# Nanobody substitutions against toxin HicA

The target is toxin HicA from Alphaproteobacteria: MPKRPKTKDIIKRLKSEGYVQKATEGSHKHFVHPDFPGKITVVVSKAEQSIGVLREIYRQAKWKWPPE

The starting binder is a nanobody, numbered sequentially along its chain: QVQLQESGGGLVQAGGSLRVSCAASGRTSRLFFMAWFRQAPGKEREFLAAMARHGRTLYGDSVRGRFTISRDYAKNSVDLQLDGLRPEDTAVYYCAATEPAAGARRLEVYQYWGQGTQVTVSS

Predicted complex (target, then binder):
């Protein structure tokens, strides 16, 4: 069964991999990378992302699914 | 301190293939990008490909589809497979590495460089 990493740990990993935050839209923070295409959206009001949002984050970031 | 060592260069006929390898040693744990560049006589150093620590890759436009960057876990190296070689691919091929997690295409971002390996493509 996939583990659900905490929202704060997702953001920490994105930043460590060079993603920078764009303007926030409500409870949504958007991250982009200067070298890679795409925009990754994280719902920062939640301690954990829903499974659907989590899968999309992993797909966009090219992280191995499922989480360890 | 990081040391980079290229290998695999040589002479090859047009249409041929070569594999160049880059071994990194020293304090490599903080490296985020490893990349390949080349420099032909009289030209500026050109970005070819890069691999991020988590395995994601990117390519320069001029070599897309012909060159492939990969990691060789058995040799602990980052390799560039050069296929469909043409005389204009003749150059010194350089391995480079850097800790910053962005700017992979930009020459000035790279902190560590190998001495280069010559690739010569004859007609």
């Amino acid at each position: 069964m996939p583990k659900r990493p905490k929202t704060k740990d997702i953001i920490k990993r994105l930043k460590s991999e060079g993603y920078v935050q764009k303007a926030t839209e409500g409870s949504h923070k958007h991250f982009v990378h200067p070298d890679f295409p795409g925009k990754i959206t994280v719902v920062v009001s939640k301690a954990e992302q829903s499974i659907g949002v989590l899968r999309e984050i992993y797909r966009q970031a090219k992280w191995k699914w499922p989480p360890e | 301190q990081v040391q980079l060592q290229e290998s695999g260069g040589g002479l090859v006929q047009a249409g041929g293939s070569l594999r160049v390898s880059c071994a990194a040693s020293g304090r490599t744990s903080r490296l985020f990008f490893m990349a390949w560049f080349r420099q032909a006589p009289g030209k500026e150093r050109e970005f070819l490909a890069a691999m991020a620590r988590h395995g994601r890759t990117l390519y320069g436009d001029s070599v897309r589809g012909r060159f492939t960057i990969s990691r060789d876990y058995a040799k602990n190296s980052v390799d560039l497979q050069l296929d469909g070689l043409r005389p204009e691919d003749t150059a010194v091929y350089y391995c480079a590495a850097t800790e910053p997690a962005a700017g992979a295409r930009r020459l000035e971002v790279y902190q560590y460089w190998g001495q280069g390996t010559q690739v010569t493509v004859s007609s």

Every structure and every effect on binding described here is a computer prediction, not a measurement.

Candidate 1 combines F32Y in CDR1 with R53I in CDR2. The binder's Phe32 rests against target Glu17, while its Arg53 has no stable contact. In this variant, the predicted hold on the target is weaker, so the starting design remains the baseline. No reliable pose emerges, and neither substitution can be singled out.

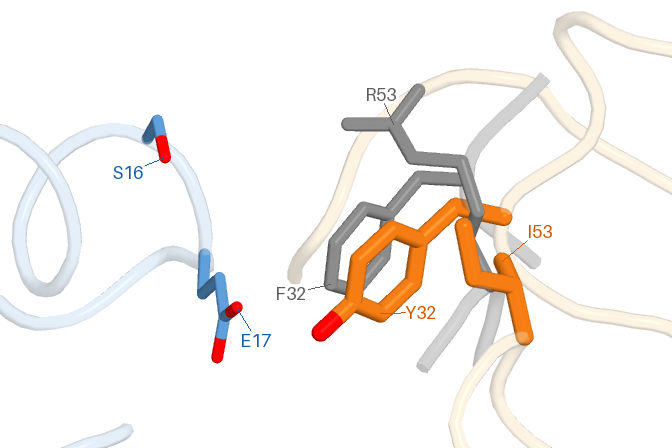
F32Y and R53I near target Ser16 and Glu17, with old side chains gray, new ones orange and target residues blue. These views use one predicted model apiece and draw its polar contacts as dashes; some don't hold up in repeat predictions, and the text doesn't count them.

Candidate 2 makes A104V in CDR3, where the alanine's backbone hydrogen-bonds to target Asp35. In terms of predicted binding, this is a large step backward from the baseline. The binder cannot be placed with confidence; perhaps branched valine crowds a backbone that must approach Asp35 closely.

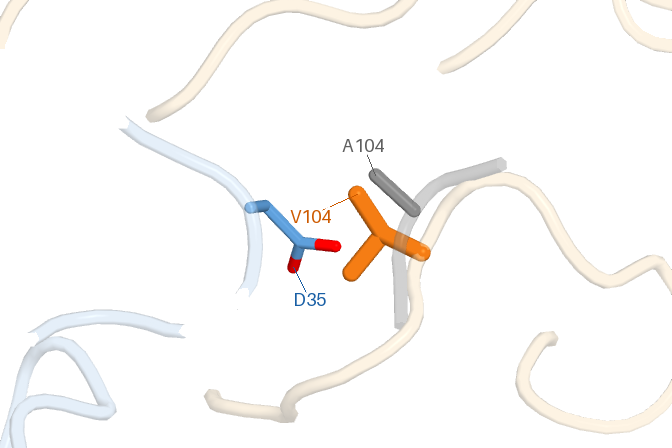
A104V beside target Asp35.

Candidate 3 pairs A101D with A104R. Binder Ala101 touches target Glu17 and makes a backbone hydrogen bond to target His33, while Ala104 bonds to Asp35. With these substitutions, the complex is expected to form much less readily. Its geometry is uncertain. A carboxylate near Glu17 could be repelled, and arginine could crowd position 104.

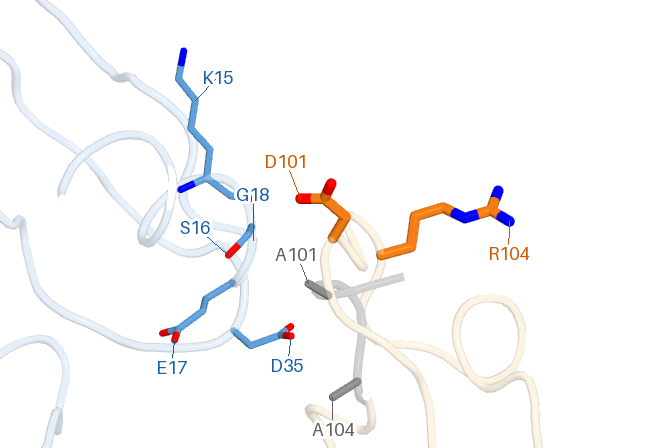
A101D and A104R with target residues including Glu17 and Asp35.

Candidate 4 joins R53I to G103Y. Binder Arg53 lacks a steady partner, and Gly103 hydrogen-bonds through its backbone to target Asp35. Checked in silico, the pair looks like a wash, and the baseline stays. Ile53 also finds no partner, while Tyr103 keeps the backbone bond and leans on target Pro34. A ring evidently fits here, without a net gain in this combination.

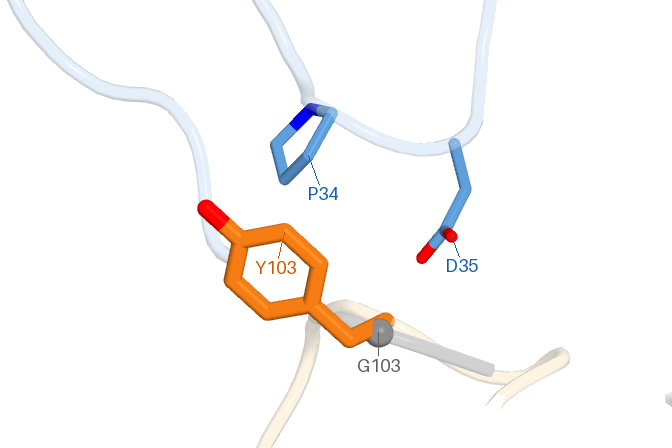
G103Y beside target Pro34 and Asp35.

Candidate 5 combines F32Y with H54Y in CDR2. Both original rings lie against target Glu17. With the two tyrosines in place, the binder plausibly binds worse, according to the prediction. No dependable pose results. Enlarging both rings might crowd Glu17, but their effects are not separated.

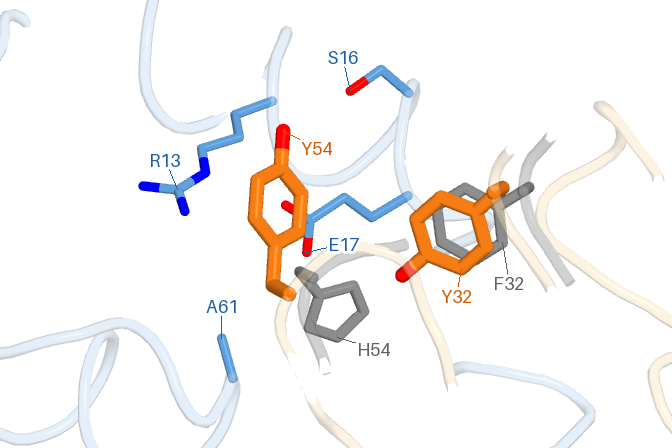
H54Y and F32Y near target Arg13, Ser16, Glu17 and Ala61.

Candidate 6 pairs F32Y with A52D in CDR2. Binder Phe32 contacts target Glu17, and Ala52 only grazes target Phe36. In this variant, the modelled hold is stronger, and it becomes the baseline. Tyr32 stays against Glu17, and the longer Asp52 packs on Phe36. Binder His54 gains a hydrogen bond to Glu17 and contact with target Lys62, while binder Arg56 loses its bond to the target's Gln60 backbone. CDR2 may be better seated, though the credit belongs to the pair.

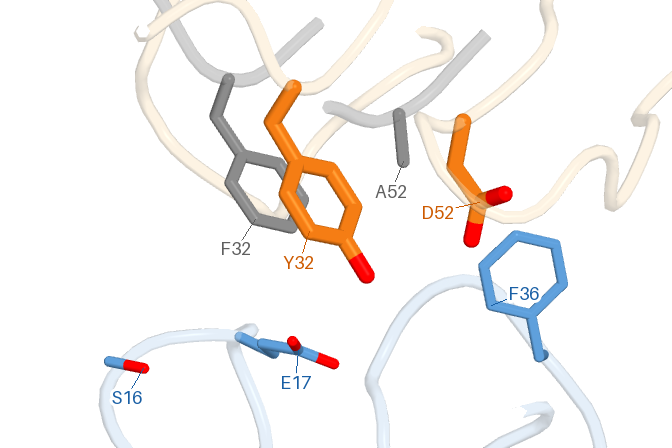
F32Y and A52D with target Ser16, Glu17 and Phe36.

Candidate 7 makes R56L in CDR2. The arginine hydrogen-bonds to target Tyr19 and lies against target Phe36 and Lys62. For predicted binding, R56L falls far behind the baseline. No convincing pose remains, probably because leucine has neither arginine's reach nor its hydrogen-bond donors.

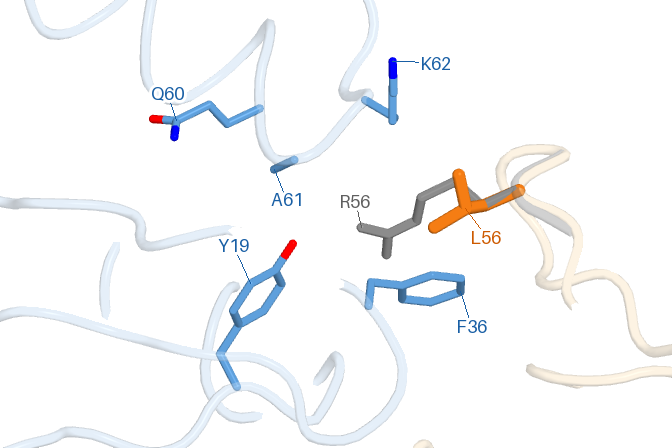
R56L overlaid on the earlier design's pose, near target Tyr19, Phe36 and Lys62.

Candidate 8 makes L58A in CDR2, where the leucine now contacts target Asp35 and Phe36. If the binder undergoes L58A, its complex is predicted to form less readily. Ala58 retains only Phe36, although binder Phe33 and Ala104 pick up packing against Asp35. These adjustments apparently cannot replace leucine's nonpolar bulk.

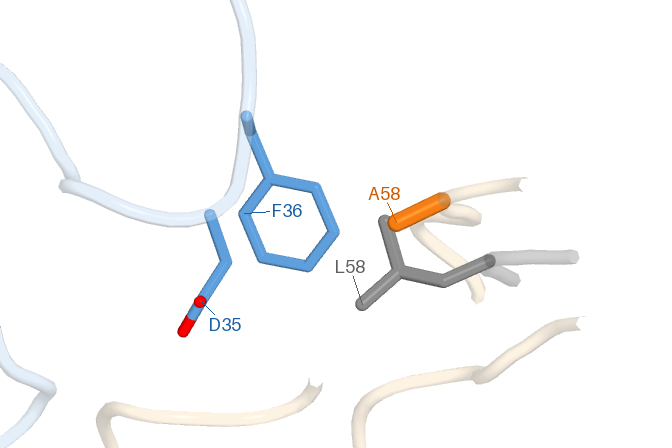
L58A beside target Asp35 and Phe36.

Candidate 9 makes Y32V, replacing a CDR1 ring that rests on target Glu17. Checked in silico, this looks like a downgrade. Val32 has no lasting contact, suggesting that it is too short to reach the glutamate as phenylalanine and tyrosine do.

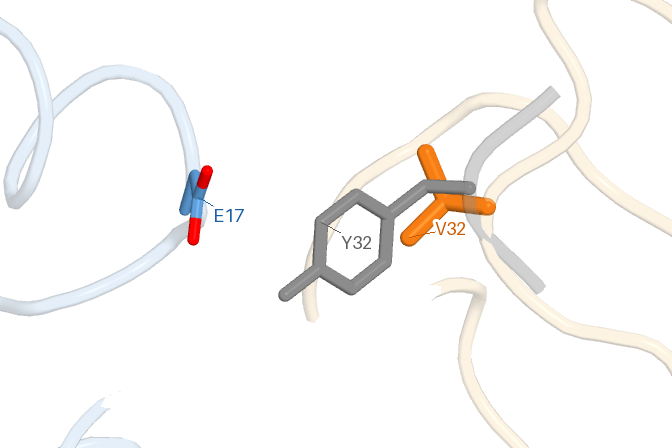
Y32V beside target Glu17.

Candidate 10 makes R53I alone, at a binder position still without a steady contact. With isoleucine in place, the model suggests better binding, and this becomes the baseline. Ile53 merely brushes target Glu17, which hardly explains the gain. An effect on the shape of CDR2 is possible.

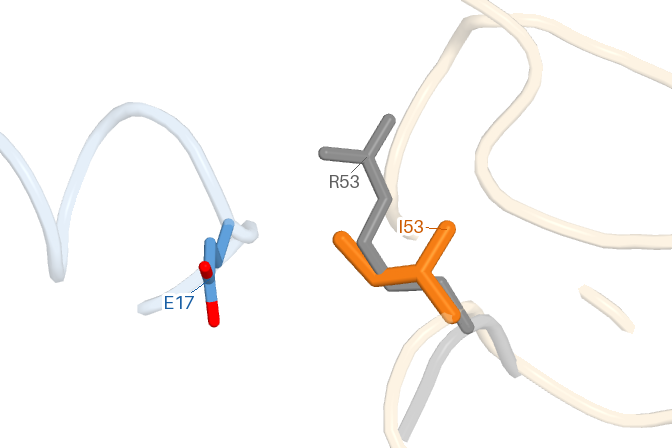
R53I beside target Glu17.

Candidate 11 combines D52M and L58N. Both original residues touch target Phe36, and Leu58 also touches target Asp35. In this variant, the computed hold is weaker. Met52 reaches both target residues, but Asn58 loses contact. Binder Phe33 newly meets target His33, and Ile53 packs on Glu17 and Phe36. Meanwhile, binder Tyr32 and Ala101 leave Glu17, and Arg56 loses its bond to target Tyr19. The rearrangement seems to sacrifice more useful contacts than it creates.

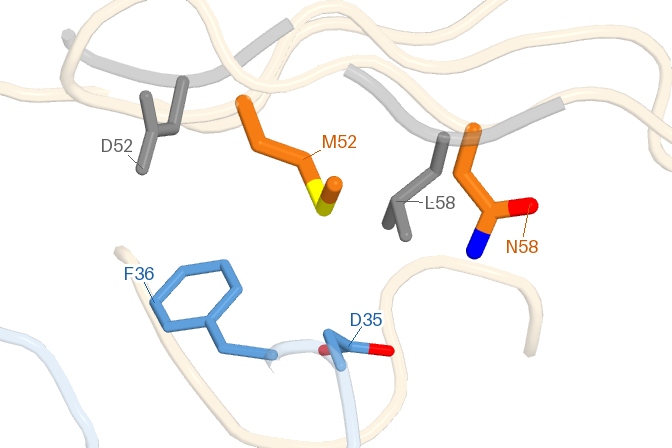
D52M and L58N beside target Asp35 and Phe36.

Candidate 12 pairs F33Y in CDR1 with I53N. Binder Phe33 sits against target Phe36, and Ile53 skims target Glu17. In predicted binding, the pair is a major step backward. Tyr33 keeps Phe36 and adds a hydrogen bond to target Asp35, while Asn53 has no stable partner. The contacts leave so large a loss unexplained, and show that an extra hydrogen bond guarantees nothing.

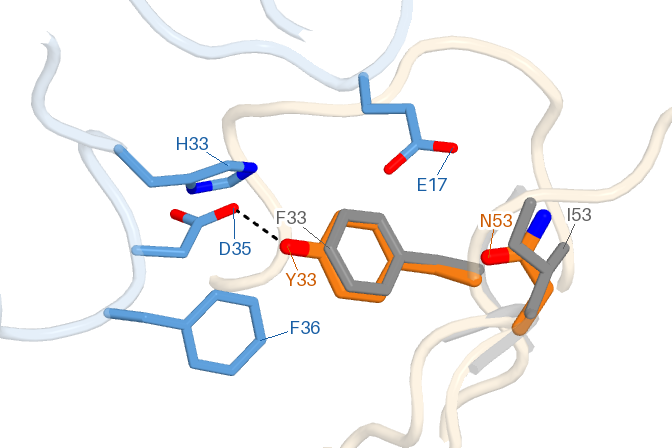
F33Y and I53N with target Glu17, His33, Asp35 and Phe36.

Candidate 13 combines I53R with A102M in CDR3. Binder Ile53 lightly touches target Glu17, and Ala102 rests on target Pro34. With both substitutions, the complex is expected to form far less readily. Arg53 again lacks a partner, while Met102 contacts Pro34 and target Gly18. Undoing candidate 10 probably accounts for part of the loss, and methionine's bulk may add to it.

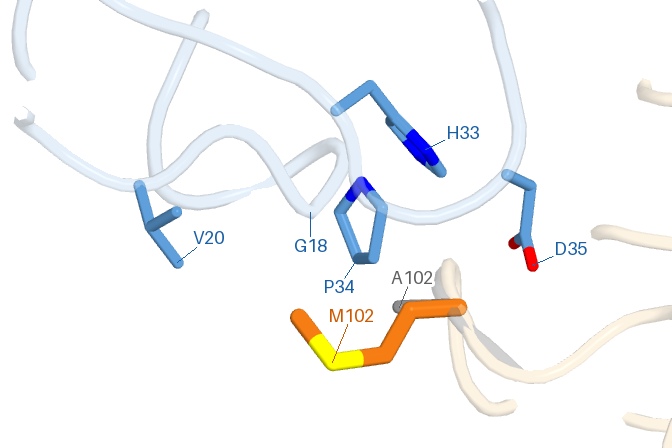
A102M near target Gly18, His33 and Pro34.

Candidate 14 pairs A102L with R105Y in CDR3. Binder Ala102 contacts target Pro34, while Arg105 just reaches target Asp35. Checked in silico, this looks like a severe downgrade, with no trustworthy pose. Leucine may be too large, or losing a positive charge near Asp35 may matter.

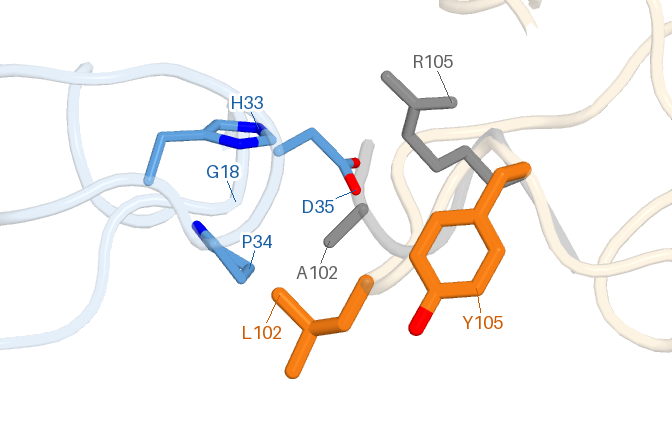
A102L and R105Y near target Pro34 and Asp35.

Candidate 15 combines F33W and R56E. Binder Phe33 and Arg56 both meet target Phe36, and Arg56 also bonds to target Tyr19 and touches Lys62. With these substitutions, the binder is predicted to bind much worse. Its placement is unresolved. Losing arginine could suffice, as candidate 7 suggests, so tryptophan's own effect is unknown.

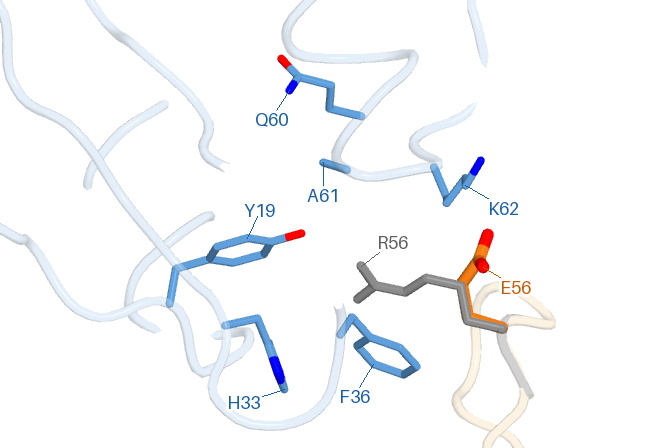
R56E overlaid on the earlier design's pose, near target Tyr19, Phe36 and Lys62.

Candidate 16 makes H54D. The binder's histidine hydrogen-bonds to target Glu17 and nestles against it, Lys62 and Trp63. In the H54D variant, the predicted hold is much weaker, and no pose is well supported. Aspartate removes the ring and the hydrogen-bond donor, and probably puts like charges together at Glu17.

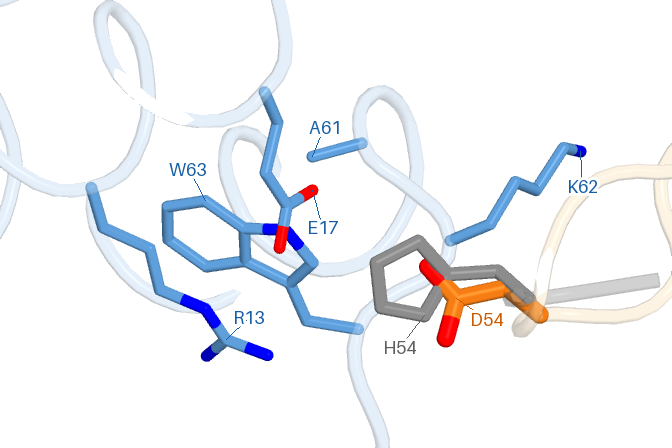
H54D overlaid on the earlier design's pose, near target Glu17, Lys62 and Trp63.

Candidate 17 pairs G103Y with L107A in CDR3. Binder Gly103 makes its backbone bond to target Asp35, and Leu107 has no persistent contact. In terms of predicted binding, the pair improves on the baseline and is carried forward. Tyr103 preserves the bond and packs on target Pro34, while Ala107 remains without a partner. Aromatic rings often pack well against proline, but candidate 4 made the same contact without a gain, so L107A or the changed background may matter too.

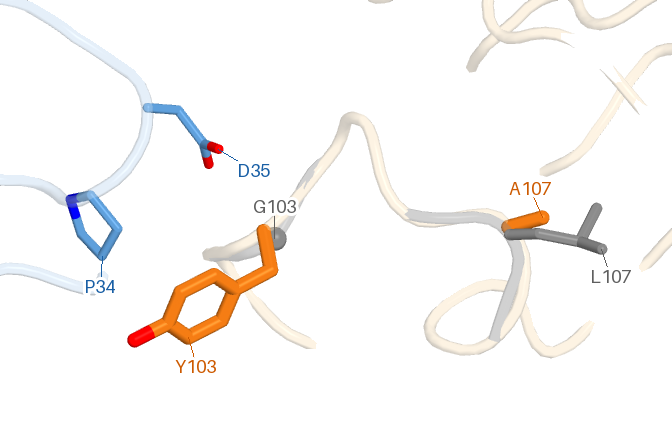
G103Y and L107A with target Pro34 and Asp35.

The best design overall is candidate 17, carrying F32Y, A52D, R53I, G103Y and L107A. It has a confidently modelled interface and is predicted to bind far better than the start.

Its sequence is: QVQLQESGGGLVQAGGSLRVSCAASGRTSRLYFMAWFRQAPGKEREFLAAMDIHGRTLYGDSVRGRFTISRDYAKNSVDLQLDGLRPEDTAVYYCAATEPAAYARRAEVYQYWGQGTQVTVSS

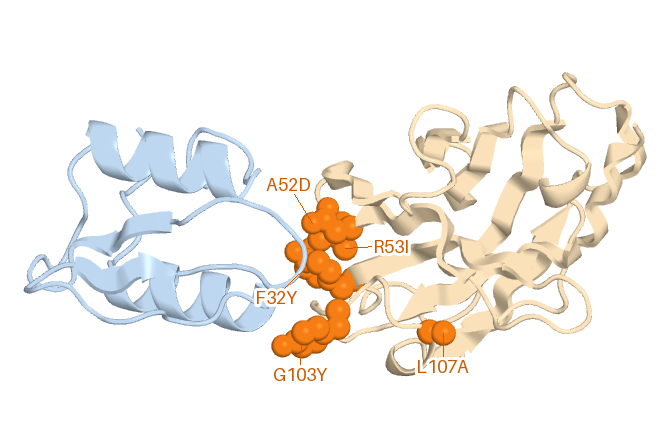
The whole final complex, with the target pale blue, the binder pale orange and side chains that differ from the start as orange spheres.

The predictions favor a binder that covers target Glu17 and the loop from His33 to Phe36. Around Glu17, they favor an aromatic ring at binder position 32 and histidine at 54, which supplies a hydrogen bond and also packs against target Lys62 and Trp63. Binder position 56 suits arginine, long enough to lie along Phe36 and bond to target Tyr19. Binder Phe33, Asp52 and Leu58 complete the packing around Phe36, and isoleucine is preferred to arginine at 53 despite little contact.

CDR3 holds target His33 and Asp35 through backbone hydrogen bonds. The favored designs keep small alanines at binder positions 101, 102 and 104, while 103 accommodates a tyrosine against Pro34. The predictions argue against aspartate at binder position 54, replacing Arg56, shrinking 32 or 58, and enlarging 104. Larger residues at 33, 101 and 102 also warrant caution, although each was tested only alongside another substitution.